Substitutions in a nanobody against a BolA family transcriptional regulator

Target, a BolA family protein from Gammaproteobacteria: MTEQELTALLLGAFPGSDVSVSLDGGHVDIHIISNAFEGLRPVACQQKVYAPLSGLIADGTLHAVNIKTGTPTSADNE

Starting nanobody (VHH): EVQLVESGGGLVQPGGSLRLSCAASGRTSSINFMAWYRQAPGKGRELVAGINDDGSTYYADSVKGRFTISRDNAKNTLYLQMNSLRPEDTAVYYCAAIIKRRTGGRTTFLRGSAYWGQGTLVTVSS

Modelled complex:
């Protein structure tokens, strides 16, 4: 699993999003801006991003996962 | 400025085979990753297989050993050979061409850096 493949996987789960990934060994830093997070509390946003990663976490490919989420409205409003 | 046209979808029985094609045209020189995604009714768009500039490939676990991604660099055409098809493979299959940005040790796909085809329907049913 490369950084590009992981980024592509997340783009499929969140079509039309901005996806930014830094992968170093089994440590991943993810930032996704998507309308899918609108109206959600932070825990719910985290859960949505974990769902497509669950297999990679379970098989040990990913050991530590840091997730930041946003919406296009909140990104625009800074 | 990049257009993608998928073809090759159709109705096939379980155990059958199909080969999908995706012709890329326009300003394709910046594309460094091409992929097949699929979307079943009521579900999100799932990455199925991908191929990098260096020829390295990725396959989702659900299709490993049954699907083969390839490309003809001279023709900017992406292929997906689908064998041993199952009803759960039924979906609209989308070709994607991606211009990745890499800055500060991060890979970023921004809005406008991913191009999608119109989709081709694959139905696996007896």
């Amino acid at each position: 699993m490369t950084e590009q493949e992981l980024t592509a996987l997340l783009l499929g789960a969140f079509p039309g999003s901005d996806v930014s990934v830094s992968l170093d060994g089994g440590h991943v830093d993810i930032h996704i801006i998507s309308n899918a997070f609108e109206g959600l509390r932070p825990v719910a946003c985290q859960q949505k991003v974990y769902a497509p990663l669950s297999g990679l976490i379970a098989d040990g490919t990913l050991h530590a996962v840091n997730i930041k989420t946003g919406t296009p409205t909140s990104a625009d409003n800074e | 400025e990049v257009q993608l046209v998928e073809s090759g979808g159709g109705l096939v029985q379980p155990g059958g085979s199909l080969r999908l094609s995706c012709a890329a045209s326009g300003r394709t020189s910046s594309i460094n990753f091409m992929a097949w995604y699929r979307q079943a009714p009521g579900k999100g768009r799932e990455l199925v297989a991908g191929i990098n500039d260096d020829g390295s490939t990725y396959y989702a676990d659900s299709v490993k050993g049954r699907f083969t991604i390839s490309r003809d660099n001279a023709k900017n055409t992406l292929y997906l050979q689908m064998n041993s098809l199952r009803p759960e493979d039924t979906a609209v299959y989308y070709c994607a061409a991606i211009i990745k940005r890499r800055t500060g040790g991060r890979t970023t796909f921004l809005r406008g850096s991913a191009y999608w085809g119109q989709g081709t329907l694959v139905t696996v049913s007896s």

The site comprises the target's first helix, roughly Glu3 to Ala13, and the loop and strand that follow. At the start, binder Phe33, Tyr37, Arg45, Leu47, Tyr58, Ile98 and Lys100 meet the helix, while binder Arg111 rests against target Asp18 on the strand. Residues are numbered sequentially along each chain, not by an antibody scheme. All structures and changes in binding come from computation, not experiment.

1. Q: Binder Gly105, in CDR3, has no lasting contact with the target. What does Gly105→His do? A: Predicted affinity is essentially unchanged, and the starting design remains the running best. Histidine finds no lasting partner either, which probably explains why the added ring matters so little.

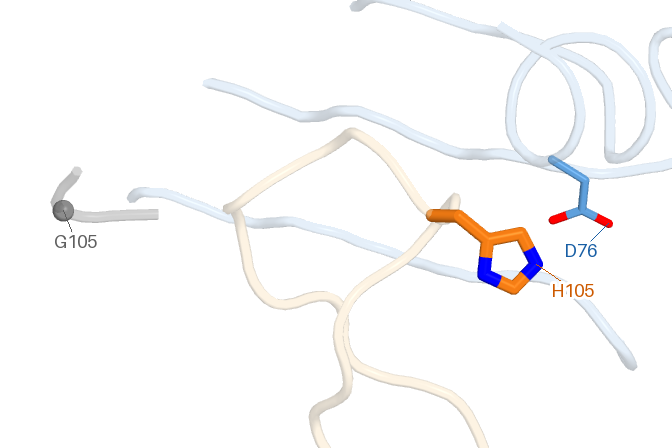
Gly105→His near target Asp76, with the old binder laid onto the new pose, the old residue gray, the new one orange and the target's blue. In every panel, a dashed line is a polar contact in that particular model; a bond that most other predictions lack is treated as absent in the text.

2. Q: In the binder's CDR3, Arg106 has no consistent target contact and Thr107 only grazes target Glu3. How does Arg106→Asn/Thr107→Tyr fare? A: It is level with the running best by the score and is not kept. Asn106 stays unengaged and Tyr107 still just brushes Glu3. Binder Asn52 gains a hydrogen bond to target Glu5, without evident net benefit.

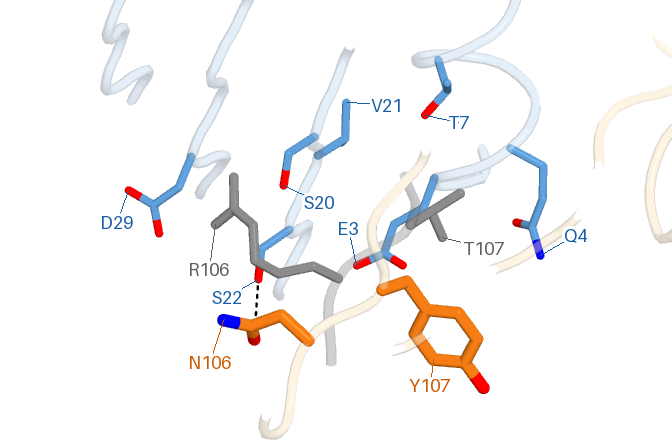
Arg106→Asn/Thr107→Tyr, with target residues including Glu3, Gln4, Thr7 and Ser22.

3. Q: Binder Tyr58, in CDR2, lies against target Glu5, while Phe109, in CDR3, has no settled contact. What follows from Tyr58→Phe/Phe109→Tyr? A: Predicted affinity rises, and both substitutions enter the running best. Phe58 touches target Ala8 as well as Glu5, while Tyr109 remains unengaged. Binder Phe33 also reaches target Thr7, and binder Asn52 meets target Gln4. Losing the hydroxyl may let ring 58 settle against alanine's methyl group, but this trial cannot divide the credit.

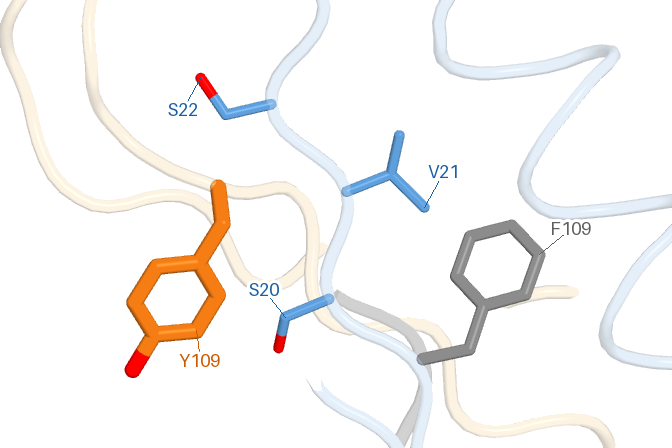
Phe109→Tyr beside target Ser20, Val21 and Ser22, with the old binder overlaid on the new pose.

4. Q: Binder Thr108, in CDR3, makes no persistent target contact. Does Thr108→Val matter? A: By the model, the variant is about as likely to bind, so threonine stays. Valine replaces a hydroxyl with a methyl group and likewise finds no partner.

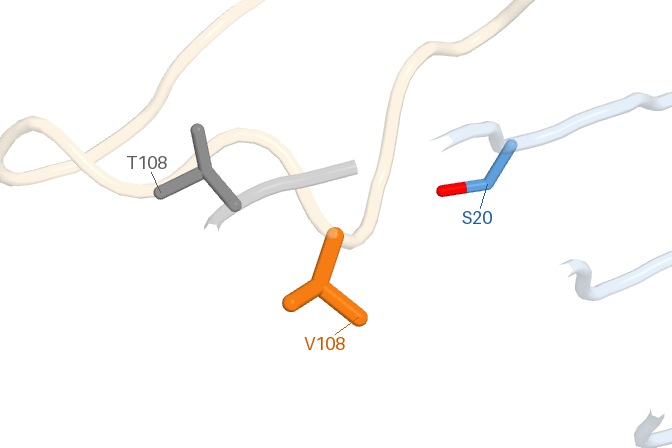
Thr108→Val near target Ser20, with the old binder overlaid on the new pose.

5. Q: Binder Phe33, in CDR1, sits against Gln4, Thr7 and Ala8 of the target helix. What happens with Phe33→Tyr? A: Predicted affinity falls sharply, and phenylalanine is retained. The variant cannot be placed reliably on the target, so its contacts are unknown. One possibility is that the hydroxyl has neither room nor a hydrogen-bond partner against the helix.

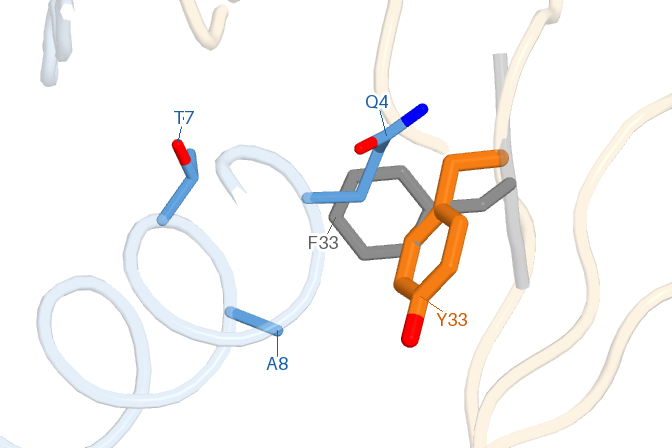
Phe33→Tyr with target Gln4, Thr7 and Ala8.

6. Q: Binder Phe58 touches target Glu5 and Ala8, and binder Thr108 is unengaged. How does Phe58→Tyr/Thr108→Tyr compare? A: The pair is inferior by the score and is dropped. Tyr58 loses Ala8, and the contacts that binder Phe33 and Asn52 gained in trial 3 disappear. Binder Tyr108 and Arg106 now touch target Ser20 and Ser22, respectively, while binder Thr107 and Arg111 hydrogen-bond to target Glu3 and the Gly16 backbone. The losses along the helix may outweigh these gains, though neither substitution is isolated here.

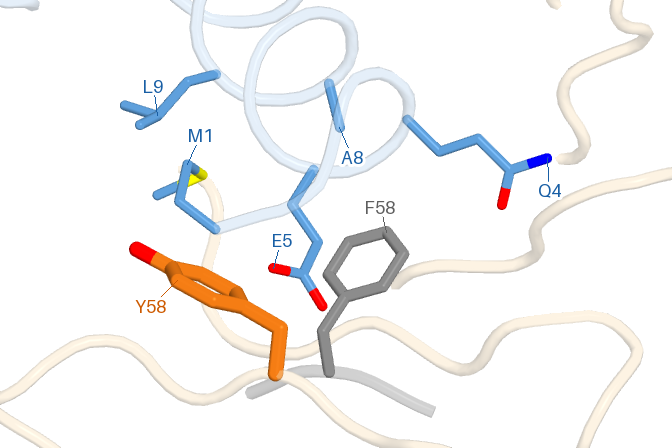
Phe58→Tyr with target Met1, Gln4, Glu5, Ala8 and Leu9.

7. Q: Phe58→Trp enlarges the binder ring that meets target Glu5 and Ala8. What is the result? A: This design is less likely to bind, by the model, and Phe58 stays. Tryptophan keeps only Glu5, and binder Phe33 and Asn52 again lose target Thr7 and Gln4, although binder Ile98 picks up Ala8. The indole may be too bulky to sit as the phenyl ring does.

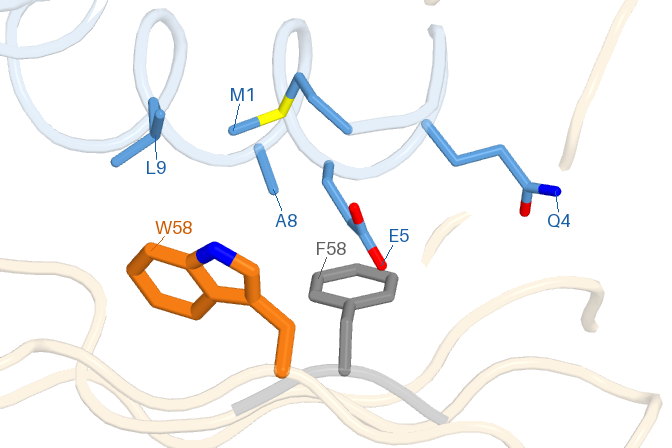
Phe58→Trp with target Met1, Gln4, Glu5, Ala8 and Leu9.

8. Q: Binder Leu110, in CDR3, has no stable hold on the target. What comes of Leu110→Tyr? A: Predicted affinity holds about level, leaving the running best as it is. The binder shifts, and Tyr110 lies against target Thr7 and forms a backbone-to-backbone hydrogen bond with target Val19. The rearrangement may cost as much as these contacts provide.

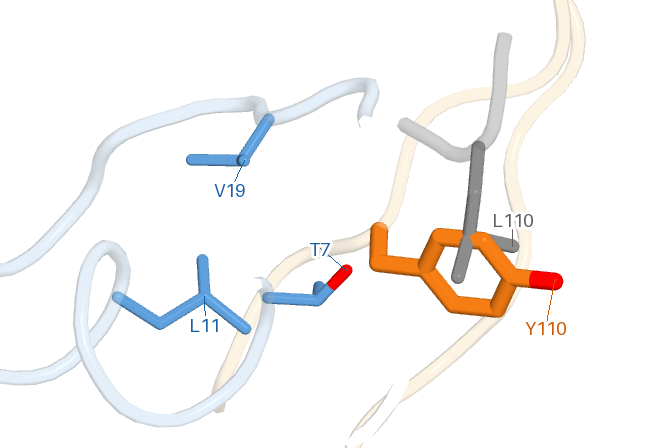
Leu110→Tyr with target Thr7, Leu11 and Val19, the old binder overlaid on the new pose.

9. Q: Phe58→Leu gives the binder a branched aliphatic side chain where its ring meets target Glu5 and Ala8. How does it fare? A: Predicted affinity is lower, and the substitution is discarded. Leucine touches only Glu5, and the same Phe33 and Asn52 contacts are lost from the binder. Gains elsewhere, including binder Arg45 with target Pro15 and binder Tyr109 with target Ser22, do not compensate. Hydrophobicity alone seems insufficient without the ring's reach and flat shape.

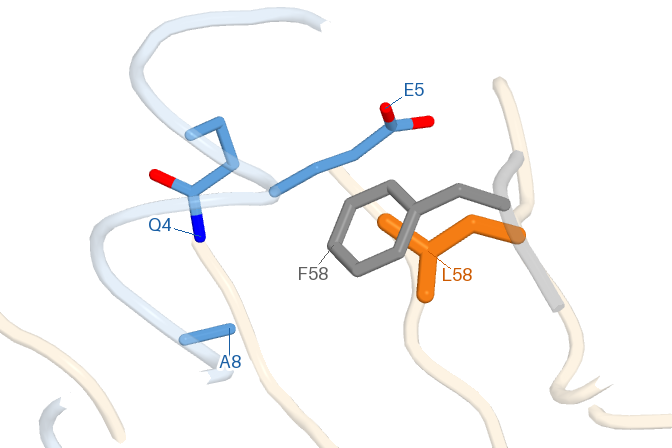
Phe58→Leu with target Gln4, Glu5 and Ala8.

10. Q: Binder Gly112, in CDR3, lacks a regular target partner. What does Gly112→Ala do? A: The design is superior by the score and becomes the running best. Ala112 forms a backbone-to-backbone hydrogen bond with target Val19, and binder Leu110 gains a backbone hydrogen bond with target Ser20. Binder Asn32 also bonds to target Gln4, while binder Phe33 leaves target Thr7. Alanine is less flexible than glycine and may hold the loop in a shape that pairs with the target strand.

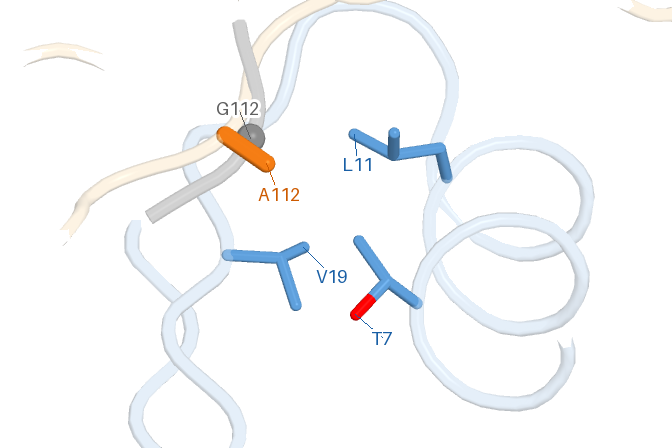
Gly112→Ala with target Thr7, Leu11 and Val19.

11. Q: Binder Ile98, in CDR3, nestles against target Leu11. What is the effect of Ile98→Leu? A: By the model, the variant is far less likely to bind, so isoleucine stays. Leu98 keeps Leu11 and adds target Ala8, binder Asn52 replaces Asn32 in bonding to target Gln4, and binder Tyr109 reaches target Ser22. These contacts do not explain so large a drop. Isoleucine's branch next to the backbone may help support the base of CDR3.

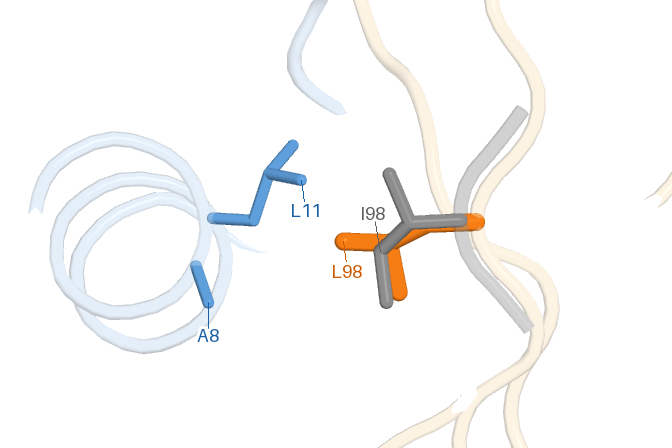
Ile98→Leu with target Ala8 and Leu11.

12. Q: Binder Phe58 still meets target Glu5 and Ala8. What does Phe58→Tyr do on its own? A: Predicted affinity falls, and Phe58 is retained. Tyr58 loses Ala8 and binder Asn32 loses its bond to target Gln4, although binder Ile98 gains Ala8 and binder Arg111 engages target His31. With only a hydroxyl added, this comparison suggests that the position prefers a nonpolar ring and that Phe58 contributed in trial 3.

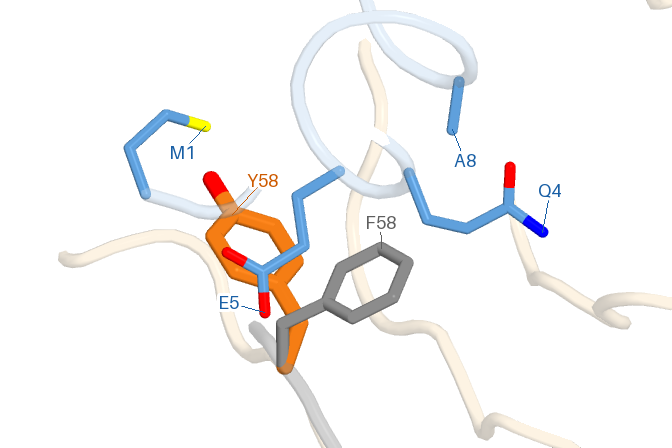
Phe58→Tyr with target Met1, Gln4, Glu5 and Ala8.

13. Q: Binder Lys100, in CDR3, hydrogen-bonds to target Gln4. How does Lys100→Ile compare? A: The two designs are comparable by the score, and the substitution is not adopted. Ile100 makes no lasting contact, and binder Asn32 also loses its bond to Gln4. These bonds appear to be worth little overall, perhaps because water can replace them.

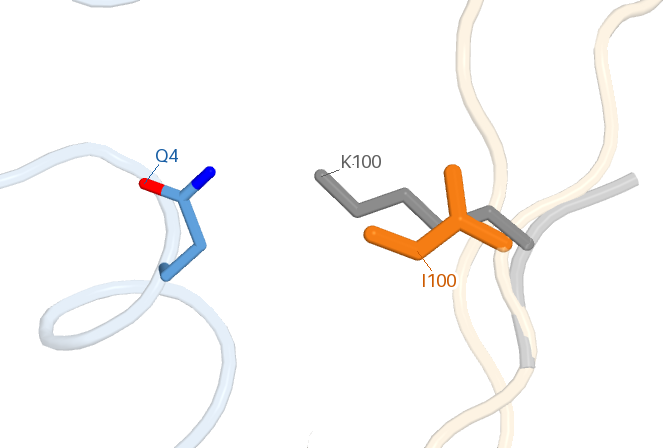
Lys100→Ile with target Gln4.

14. Q: Binder Leu110 now has a backbone hydrogen bond with target Ser20. What happens with Leu110→Arg? A: Predicted affinity barely moves, and leucine stays. Arginine keeps the bond, and binder Phe33 regains target Thr7. Together with the tyrosine variant, this suggests that side-chain identity matters little here.

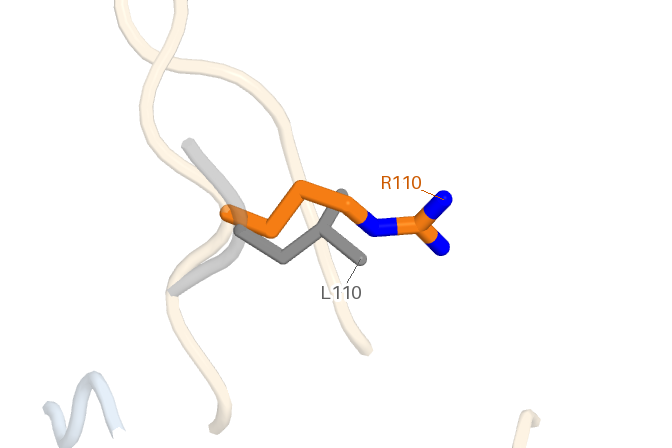
Leu110→Arg, with no target residue close enough to be drawn.

15. Q: Lys100→Met replaces the binder's hydrogen-bond donor to target Gln4 with an uncharged, unbranched side chain. What follows? A: Predicted affinity is higher, and Met100 joins the running best. It lies against target Gln4 and Thr7. Binder Arg102 forms a salt bridge with target Glu3, binder Arg45 reaches target Pro15, and binder Asn52 takes over from Asn32 at target Gln4. Binder Phe33 loses target Gln4 and Ala8. Methionine's length and flexibility probably let it fit a surface that isoleucine cannot reach.

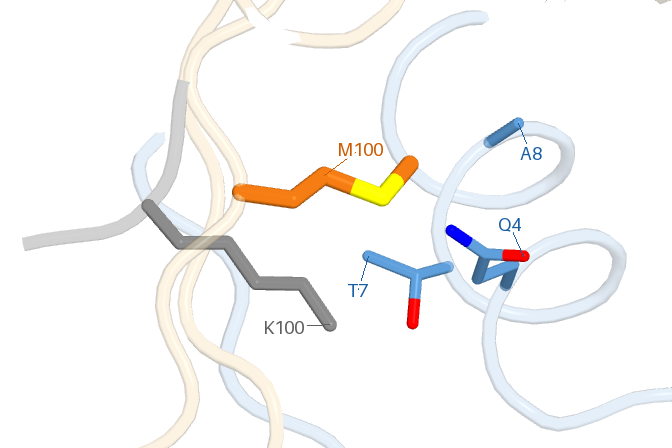
Lys100→Met with target Gln4, Thr7 and Ala8.

16. Q: In the running best, binder Thr108 now has a backbone hydrogen bond with target Ser22. What does Thr108→Asn do? A: The variant is more likely to bind, by the model, and is carried forward. Asn108 has no persistent target contact, so its contacts do not explain the gain. Asparagine adopts turn conformations more readily than threonine, valine or tyrosine, which might suit this loop.

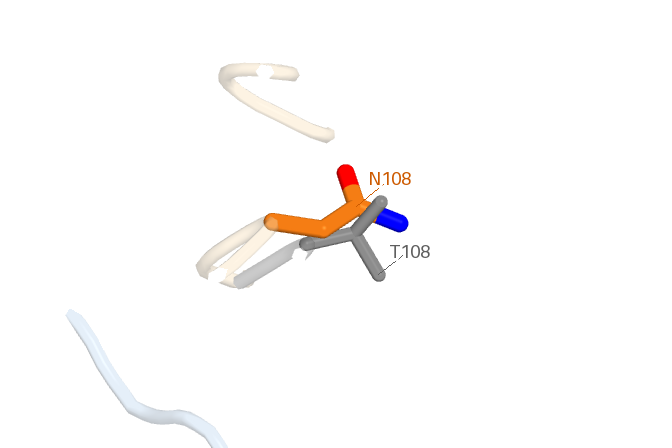
Thr108→Asn, with no target residue near enough to be shown.

17. Q: Binder Ala112 pairs its backbone with that of target Val19. How does Ala112→Asp fare? A: It is inferior by the score, and alanine is kept. The pose shifts and Asp112 loses the pairing. Binder Tyr37 no longer rests on target Ala8, and binder Arg45 leaves target Gly12 and Pro15, though binder Phe33 and Leu47 gain helix contacts. A carboxylate is probably costly beside the target's nonpolar Leu11 and Val19, and target Asp18 may repel it.

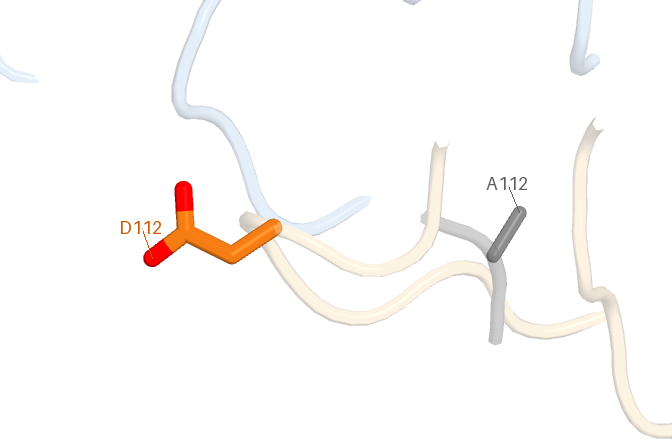
Ala112→Asp, with the old binder overlaid on the new pose and no target residue close enough to be drawn.

The overall best design comes from trial 16 and carries Tyr58→Phe/Lys100→Met/Thr108→Asn/Phe109→Tyr/Gly112→Ala. Its predicted affinity is far higher than the starting design's, and its interface is modelled with confidence.

Final nanobody: EVQLVESGGGLVQPGGSLRLSCAASGRTSSINFMAWYRQAPGKGRELVAGINDDGSTFYADSVKGRFTISRDNAKNTLYLQMNSLRPEDTAVYYCAAIIMRRTGGRTNYLRASAYWGQGTLVTVSS

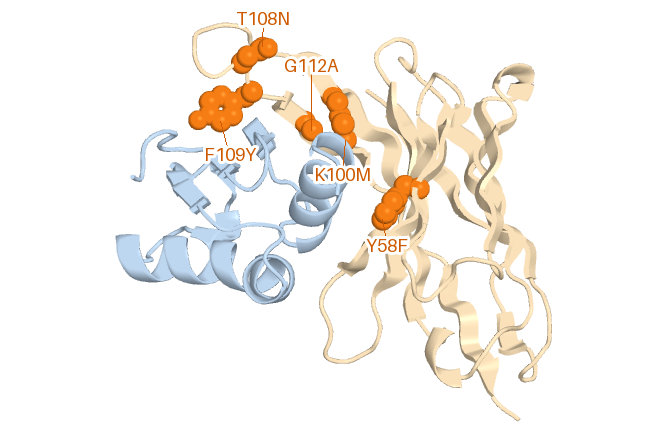
The whole final complex, with the target pale blue, the binder pale orange and side chains that differ from the start as orange spheres.

The predictions favor a binder that covers the target helix with closely fitting, largely nonpolar groups. The binder's framework residues Tyr37, Arg45, Leu47 and Trp116 together cover target Ala8, Gly12 and Pro15, with Tyr37 hydrogen-bonding to the Ala8 backbone. The preferred binder side chains are phenylalanine at 58, which ends up touching only target Glu5, isoleucine at 98 against target Leu11, and methionine at 100 against target Gln4 and Thr7. Binder Asn52 and Arg102 add polar links to target Gln4 and Glu3, though neither they nor the framework residues are tested by substitution.

The predictions also favor a CDR3 that pairs with the target strand. Binder Leu110 and Ala112 bond backbone to backbone with target Val21 and Val19, binder Arg111 forms a salt bridge with target Asp18, and binder Tyr109 covers target Ser20 through Ser22 and Asp29. In this loop, a small neutral alanine suits 112 and asparagine suits 108, while 105, 106, 107 and 110 tolerate the substitutions tried.

By the model, the binder should avoid tyrosine, tryptophan or leucine at 58 and aspartate at 112. The largest predicted losses come from leucine at 98 and tyrosine at 33, although Phe33 is no longer among the final contacts.